Designing an antibody Fv against YcgZ

The starting design is an antibody Fv that sits on a mostly helical face of YcgZ, a two-component-system connector protein from Pantoea. All structures and outcomes here come from comparing computed models, and none is measured.

Target sequence: MRDNNSELLEHFLNRMNLNDEDAAHALVVGVLVCELMRSGEAINRKTLCCKLVRQLELCQSMEEERTYYRTLRLLFGRQ

Starting design: VH: QVQLQQSGGGLVQPGGSMKIFCAASGFTFSDYWMDWVRQSPEKGLEWVAEIELKDDKYETYYAESVKGRFTITRDDSKSRMSLQMNSLRAEDTGIYYCSGRTLSSSYWGQGTTVTVSS VL: DIQLTQTPLSLPVSLGDQASISCRSSQSSLDDLLRLLLHWYLQKPGQSPKLLIYKASNRASGVPDRFSGSGSGTDFTLKISSVEAEDLGVYFCSQILPHRTFGGGTKLEIK

Predicted complex (target, then binder):
Amino acid sequence: MRDNNSELLEHFLNRMNLNDEDAAHALVVGVLVCELMRSGEAINRKTLCCKLVRQLELCQSMEEERTYYRTLRLLFGRQ
Amino acid sequence: QVQLQQSGGGLVQPGGSMKIFCAASGFTFSDYWMDWVRQSPEKGLEWVAEIELKDDKYETYYAESVKGRFTITRDDSKSRMSLQMNSLRAEDTGIYYCSGRTLSSSYWGQGTTVTVSS
Amino acid sequence: DIQLTQTPLSLPVSLGDQASISCRSSQSSLDDLLRLLLHWYLQKPGQSPKLLIYKASNRASGVPDRFSGSGSGTDFTLKISSVEAEDLGVYFCSQILPHRTFGGGTKLEIK
């Protein structure tokens, strides 16, 4: 069961031409979008950034913190 | 003890080239975003360039004023970073700091003076 | 992108005074984002900048509790409850989205 889920994720990532870092960002955004949908809130850059700020406040590791920060930079457009 | 030791710098003519270096010790260099920041009386502290982590594929970013002329590189195996500066201009004159950061920490080198003058 | 404006540019004090330094962002942050990305540095004469406060209100290691940071949105403040001689120098606010920018600095000096 765990191996089947891992195989599906790997297949999807390969089909979309995504690496592990891209997958981490996509997972964070995807989870936050699902939260917004369940609460009936609008889905946009502002509401996603608001949720990320909360995750940065609640994070428990430096690796988790770096992932949220990198996701924020993606949403803001680096360059 | 955390240390960012800088080397290089000095006097160079306009249009010339120079490379400056930064060597890290006392912390896990590969976990830190690395930047160059310069300081001048006219502009204060000015971000110059950034190089990201291995997990970010070592992506680089540059201030508009130096883009195309400067190249930042890092070598995590040697805990070192460098800045190659080409086509130097008088306005590039200043004290150049290497700096490493996370969201909760920031370390700075001692500074290296770059003077662009004829 | 984000410009940081510090006031005052120069802050003359007597030892033991309370000091307050302001940093304002040019761009309205999305909710409370900048609070988590705003840092304060102290540059003492002849030295490089050293981290003083991170994420608007957290003191870096070894920083005395007379230093405090606060603020949200676009307005942030650094306070020194009782200035000591070792506190003299230039204070900078900084943010890191998408890349580092710095305020113009506030020179804390003796009257």

Numbering is sequential along each chain. Binder residues are marked VH or VL, and unmarked residues belong to the target. Acidic side chains in CDR-H2 pair with Arg70, Arg73 and Arg78, while CDR-L1 leucines cover a hydrophobic patch around Val53 and Phe76. Both chains meet at Tyr69. Each variant is made from the incumbent, the best design so far.

VH Asp55 grazes Glu21, VL Leu36 rests on Val53, Leu56 and Glu57, and VL Pro98 has a backbone hydrogen bond to Arg73. Do VH Asp55Glu, VL Leu36Ser and VL Pro98Ser leave binding better or worse?

Prediction: Better, and this becomes the incumbent. VH Glu55 reaches Arg70 and VL Ser98 adds contact with Phe76, perhaps outweighing the packing that VL Ser36 gives up.

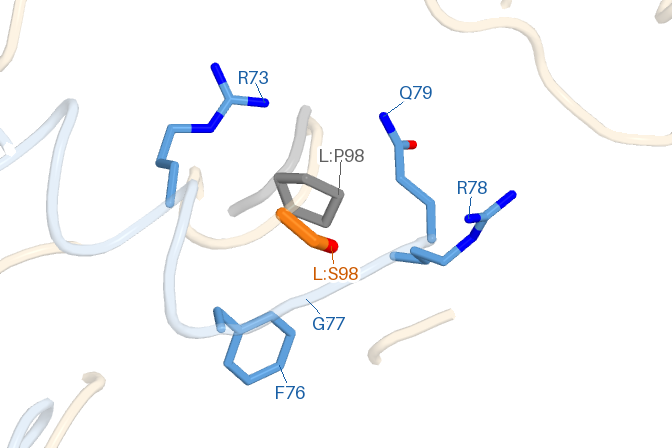
VL Pro98Ser near Arg73 and Phe76, with the old side chain gray, the new one orange and target residues blue. Throughout, dashed lines are the polar contacts of just the one model drawn; a bond that most other predictions lack is treated as absent in the text.

VH Asp56 forms a salt bridge with Arg70, and VL Ser98 touches Arg73 and Phe76. Which way does binding move with VH Asp56Asn and VL Ser98Gly?

Prediction: Upward, so both are kept. VL Gly98 retains the backbone bond to Arg73. VH Asn56 lies against Arg70, which now pairs with VH Glu52 and VH Glu59, so this loop may have had an acid to spare.

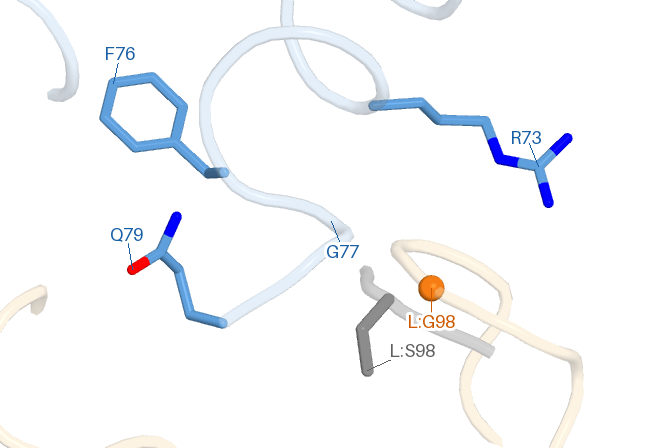
VL Ser98Gly beside Arg73 and Phe76.

VH Glu55 pairs with Arg66 near Glu21, and VL Arg35 with Glu57. Would a variant with VH Glu55Tyr and VL Arg35Lys bind less well than the incumbent?

Prediction: Yes, less well. The tyrosine meets Glu21, Arg66 and Thr67, but the lysine finds no lasting partner. The lost salt bridges are a likely cost.

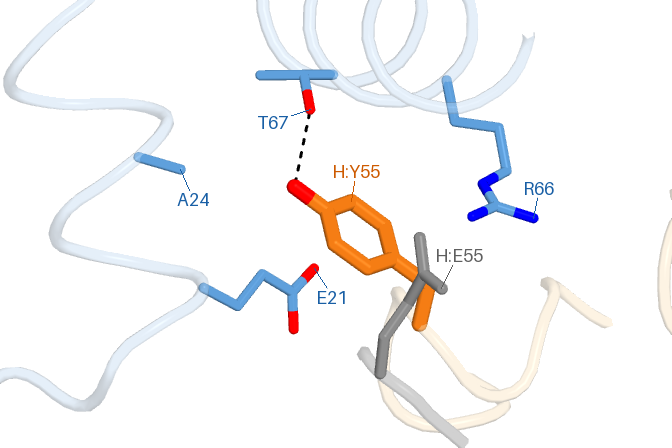
VH Glu55Tyr among Glu21, Arg66 and Thr67.

VL Leu30 and VL Leu33 both touch Cys49 and Phe76, and the former also Lys46. With VL Leu30Trp and VL Leu33Ile, does the Fv hold the target more tightly or less tightly than the incumbent does?

Prediction: Neither; binding looks about equal, and the incumbent stays. The tryptophan adds Arg45 and the isoleucine adds Val53 and Leu72, without evident benefit.

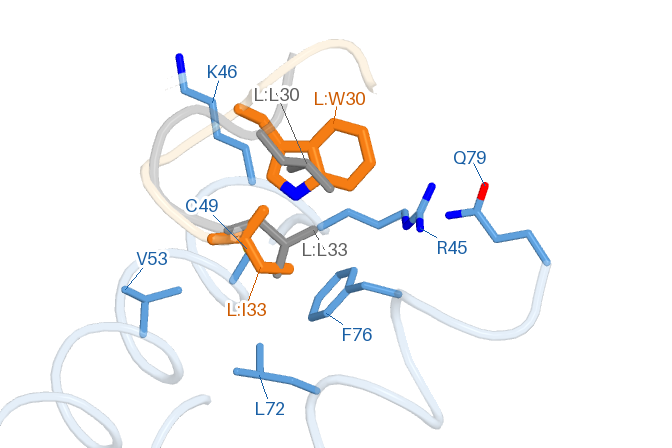
VL Leu30Trp and VL Leu33Ile near Arg45, Cys49, Val53 and Phe76.

VH Leu53 leans on Arg66, and VH Glu59 pairs with Arg70. In which direction do VH Leu53Ile and VH Glu59Lys take binding?

Prediction: Downward. The isoleucine only brushes Arg66, and the lysine makes no stable contact. A positive charge probably suits this arginine-rich surface poorly.

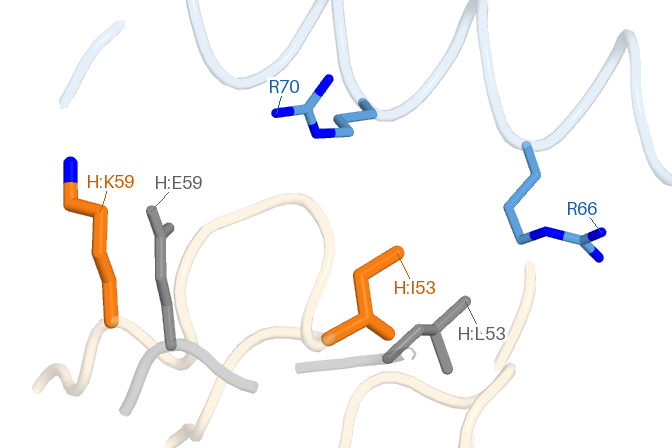
VH Leu53Ile and VH Glu59Lys with Arg66 and Arg70.

VH Asn56 lies against Arg70, while VL Arg35 pairs with Glu57. Would VH Asn56Asp with VL Arg35Pro weaken binding?

Prediction: Yes. The aspartate regains its bridge to Arg70, but VH Glu52 and VH Glu59 lose theirs. Proline also leaves Glu57 without its partner, which may contribute.

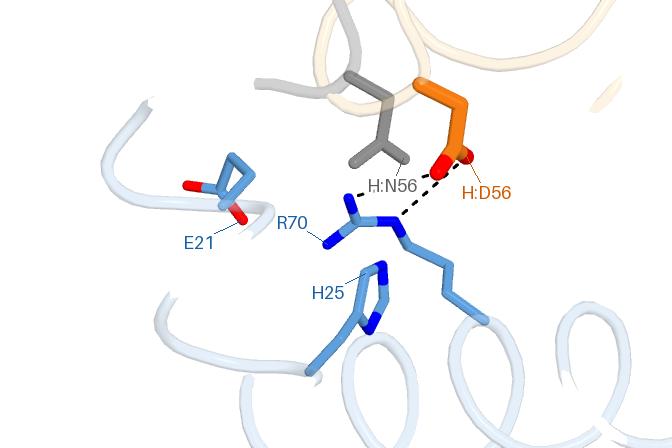
VH Asn56Asp near Glu21 and Arg70.

VH Glu55 pairs with Arg66, VL Ser29 has no steady contact, VL Asp32 skims Cys50 and Val53, and VL Leu33 touches Cys49 and Phe76. Is binding better or worse with VH Glu55Asp, VL Ser29Phe, VL Asp32Leu and VL Leu33Ile?

Prediction: Better, and all four carry forward. VH Asp55 bridges Arg66 and Arg70. VL Phe29 covers Arg45 and Phe76, VL Leu32 settles on Cys50 and Val53, and VL Ile33 adds Val53 and Leu72. Fuller coverage of the hydrophobic patch plausibly helps, though no single mutation can take the credit.

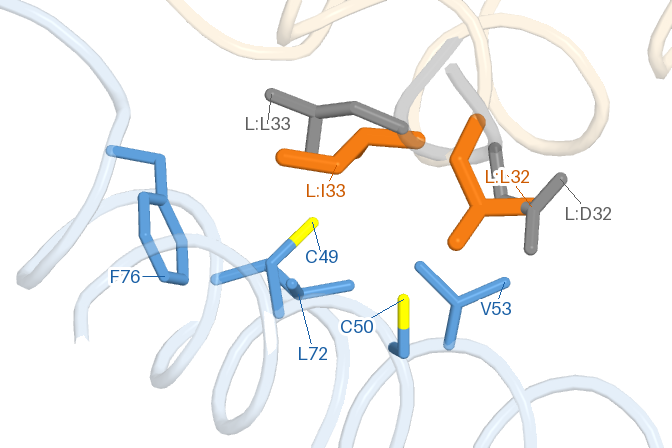
VL Asp32Leu and VL Leu33Ile with Cys49, Cys50, Val53, Leu72 and Phe76.

VH Leu53 rests on Arg66, and VH Asp55 bridges Arg66 and Arg70. Where does binding go with VH Leu53Asp and VH Asp55Gln?

Prediction: Sharply downward. The new aspartate pairs with Arg66, and the glutamine hydrogen-bonds to Glu63, Arg66 and Thr67. These apparently cannot replace the leucine's packing and an acid placed between the arginines.

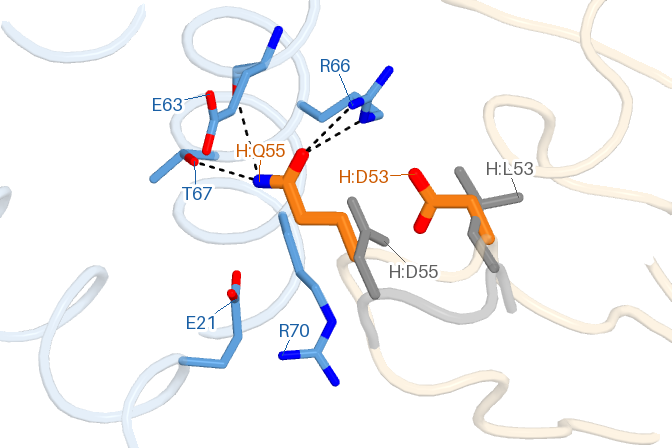
VH Leu53Asp and VH Asp55Gln near Glu63, Arg66, Thr67 and Arg70.

VH Leu103 in CDR-H3 contacts Leu56, Glu65 and Tyr69. VL Phe29 covers Arg45 and Phe76, VL Leu30 grazes Phe76, and VL Leu97 in CDR-L3 spans Leu72, Arg73, Phe76 and Gly77. Would a variant with VH Leu103Met, VL Phe29Tyr, VL Leu30Phe and VL Leu97Met bind less well?

Prediction: Yes, less well. VH Met103 keeps the same partners and VL Phe30 gains Phe76 packing, but VL Tyr29 leaves Phe76 and VL Met97 loosens against Arg73, possibly tipping the balance.

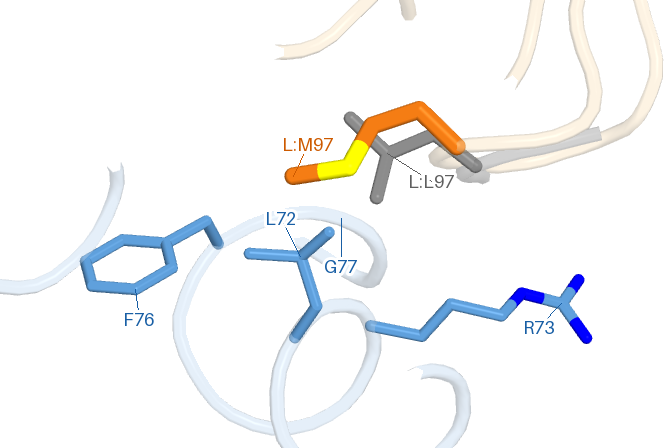
VL Leu97Met beside Leu72, Arg73 and Phe76.

VH Trp33 and VL Leu37 press against Tyr69, VH Arg101 hydrogen-bonds to it, and VL Gly98 bonds to Arg73. Do VH Trp33Phe, VH Arg101Met, VL Leu37Phe and VL Gly98Ala improve or worsen binding?

Prediction: They worsen it greatly. Both phenylalanines gain neighbours and the alanine keeps the backbone bond, but the methionine loses Tyr69. Disturbing the fit around that tyrosine may be responsible.

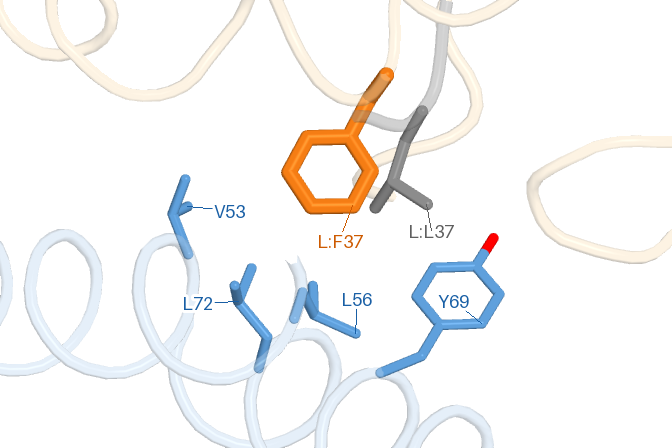
VL Leu37Phe among Val53, Leu56, Tyr69 and Leu72.

VH Asp55 bridges Arg66 and Arg70, VH Asn56 touches Arg70, and VL Phe29 covers Arg45 and Phe76. Which way does binding move with VH Asp55Asn, VH Asn56Asp and VL Phe29Tyr?

Prediction: Downward. The asparagine loses the bridges and the tyrosine disengages. VH Asp56 pairs with Arg70 but sits near Glu21, which may repel it.

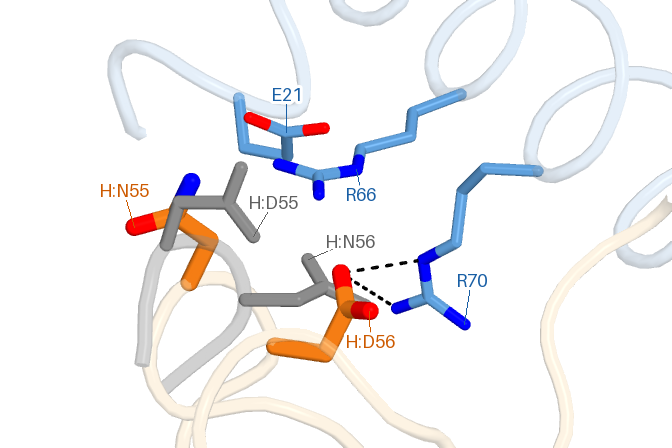
VH Asp55Asn and VH Asn56Asp with Glu21, Arg66 and Arg70.

VH Trp33 rests on Tyr69, VL Leu30 brushes Phe76, and VL Ser36 skims Val53, Leu56 and Glu57. Would VH Trp33Tyr, VL Leu30Gly and VL Ser36Met weaken binding?

Prediction: Yes. The tyrosine keeps Tyr69, the methionine lies against Leu56 and Glu57, and the glycine loses touch. With salt bridges both gained and lost elsewhere, the contacts offer no clear explanation.

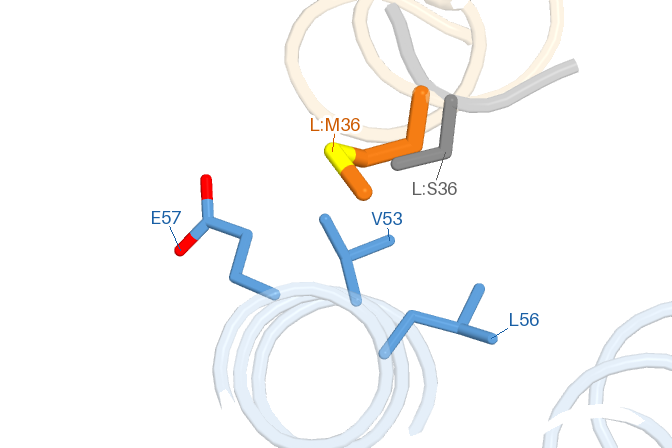
VL Ser36Met near Val53, Leu56 and Glu57.

VH Asn56 touches Arg70, VL Gln27 grazes Arg78, and VL Gly98 bonds to Arg73. Do VH Asn56Gln, VL Gln27Asp and VL Gly98Asp leave binding better or worse?

Prediction: Neither, so the incumbent stays. VH Gln56 adds Glu21, VL Asp27 has no firm contact, and VL Asp98 trades Arg73 for Arg78. Gains and losses may cancel.

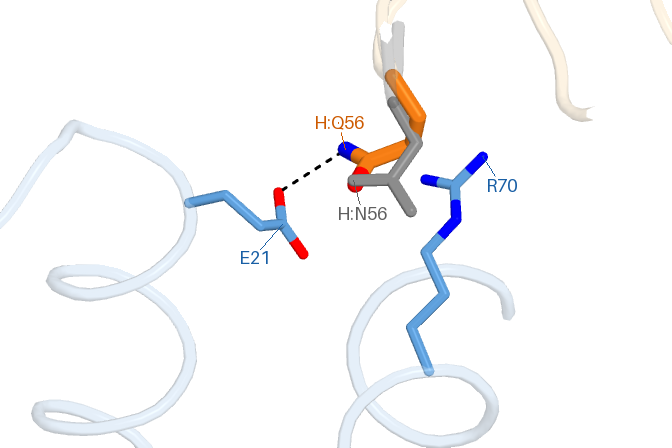
VH Asn56Gln with Glu21 and Arg70.

VH Leu53 leans on Arg66, and VL Leu32 on Cys50 and Val53. In which direction do VH Leu53Gln and VL Leu32Pro move binding?

Prediction: Downward. The glutamine hydrogen-bonds to Arg70 instead, and the proline holds only Cys50. Reduced nonpolar packing is a likely cause.

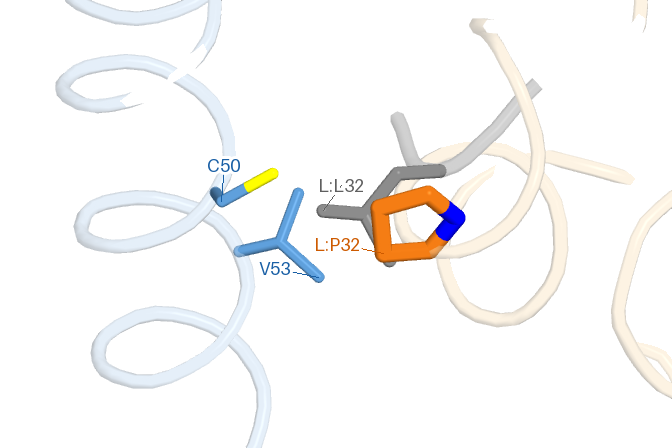
VL Leu32Pro beside Cys50 and Val53.

VH Glu52 pairs with Arg70, VH Leu53 touches Arg66, and VH Leu103 and VL Ile96 both contact Tyr69. Would a variant with VH Glu52Ile, VH Leu53Val, VH Leu103Asn and VL Ile96Glu bind less well?

Prediction: Yes, far less well. The Fv cannot be placed reliably, so its new contacts are unknown. Polar side chains around Tyr69 and the loss of an acid could both hurt.

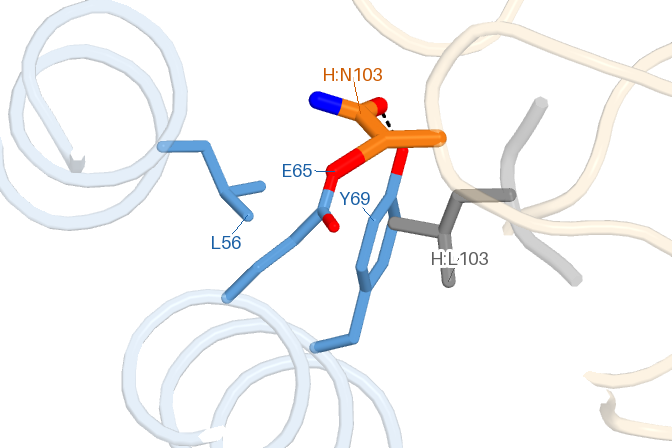
VH Leu103Asn with Leu56, Glu65 and Tyr69.

VH Asp55 bridges Arg66 and Arg70, VH Leu103 contacts Leu56, Glu65 and Tyr69, and VL Leu97 spans Leu72, Arg73, Phe76 and Gly77. Is binding better or worse with VH Asp55Ser, VH Leu103Asn and VL Leu97Phe?

Prediction: Far worse. The serine offers only a hydrogen bond to Arg70, the asparagine loses Leu56, and the phenylalanine keeps the backbone bond to Arg73 without the packing. These losses probably add up.

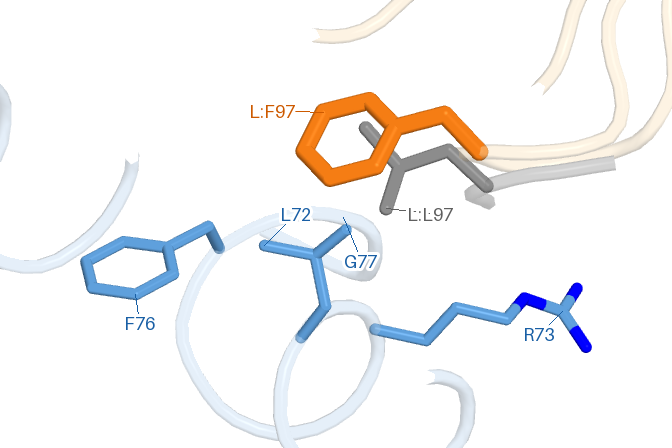
VL Leu97Phe near Leu72, Arg73 and Phe76.

VH Glu52 pairs with Arg70, VH Arg101 hydrogen-bonds to Tyr69 near Arg73, and VL Leu30 brushes Phe76. Where does binding go with VH Glu52Gln, VH Arg101Trp and VL Leu30Tyr?

Prediction: Downward. The glutamine hydrogen-bonds to Arg70, the tryptophan rests on Tyr69, and VL Tyr30 stays peripheral. Weaker polar pairing may outweigh any relief of repulsion from Arg73.

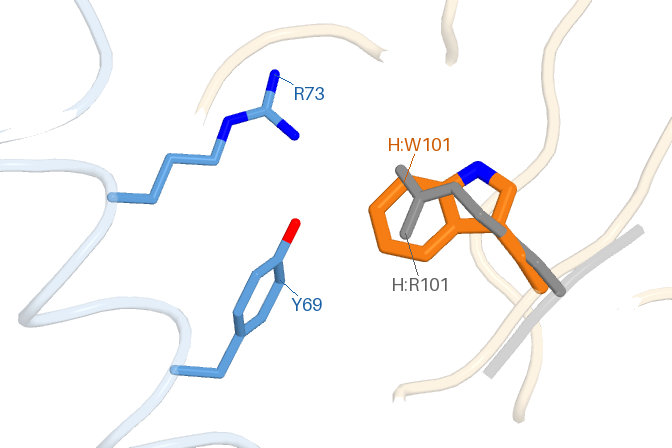
VH Arg101Trp beside Tyr69 and Arg73.

VH Asp31 in CDR-H1 touches Met62 and pairs with Arg66, VL Leu37 meets Tyr69, VL Leu97 lies across Arg73 and Phe76, and VL Gly98 bonds to Arg73. Would VH Asp31Tyr, VL Leu37Val, VL Leu97Gly and VL Gly98Asp weaken binding?

Prediction: Yes, greatly. VL Asp98 pairs with Arg78, but VH Tyr31 merely rests on Arg66, VL Val37 misses Tyr69, and VL Gly97 hardly reaches the target. Shrinking both leucines probably hollows out the interface.

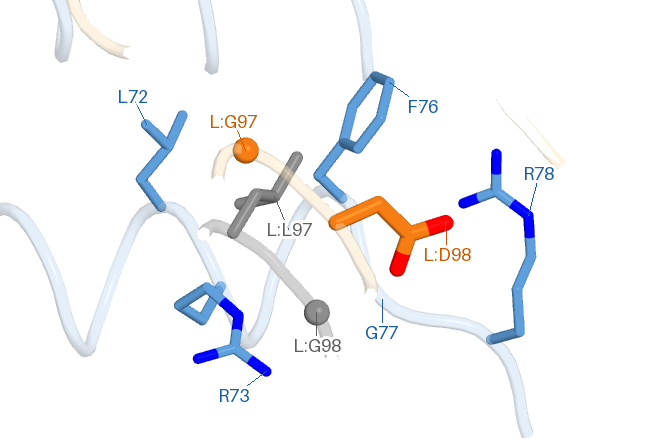
VL Leu97Gly and VL Gly98Asp near Arg73, Phe76 and Arg78.

The best design overall is the seventh variant, predicted to bind far better than the start, with moderate confidence in its modelled interface. It carries VH Asp56Asn, VL Ser29Phe, VL Asp32Leu, VL Leu33Ile, VL Leu36Ser and VL Pro98Gly, while VH position 55 is back to aspartate.

Final design: VH: QVQLQQSGGGLVQPGGSMKIFCAASGFTFSDYWMDWVRQSPEKGLEWVAEIELKDNKYETYYAESVKGRFTITRDDSKSRMSLQMNSLRAEDTGIYYCSGRTLSSSYWGQGTTVTVSS VL: DIQLTQTPLSLPVSLGDQASISCRSSQSFLDLILRSLLHWYLQKPGQSPKLLIYKASNRASGVPDRFSGSGSGTDFTLKISSVEAEDLGVYFCSQILGHRTFGGGTKLEIK

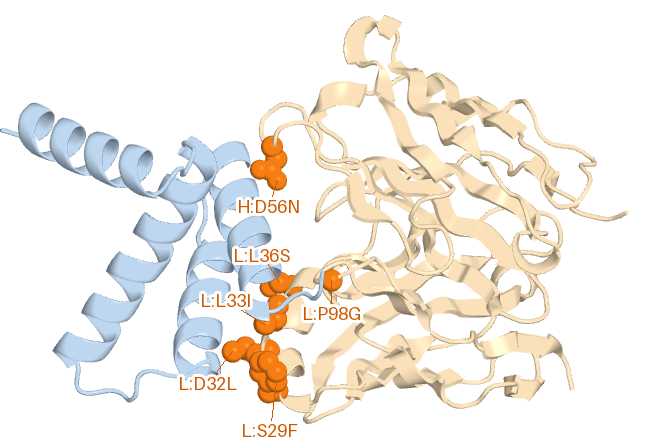
The whole final complex, with the target pale blue, the binder pale orange and side chains that differ from the start as orange spheres.

What does YcgZ want from a binder? The predictions favor well-placed acids facing Arg66, Arg70 and Arg73, here VH Asp31, VH Glu50, VH Glu52 and VH Asp55, alongside nonpolar VH Leu53 and a neutral amide at VH position 56. They favor hydrophobic cover for Cys49, Cys50, Val53, Leu72 and Phe76, supplied by VL Phe29, VL Leu32, VL Ile33 and VL Leu97. Around Tyr69, they favor keeping the packing of VH Trp33, VH Leu103, VL Leu37 and VL Ile96, plus the hydrogen bond from VH Arg101.

Because the mutations come in groups, lessons about single positions remain inferences. Still, the predictions argue against neutralizing or reversing those acids, replacing VL Arg35, and making the well-packed leucines around Arg66, Tyr69 and Arg73 smaller or polar. Extra bulk and extra contacts do not reliably improve predicted binding.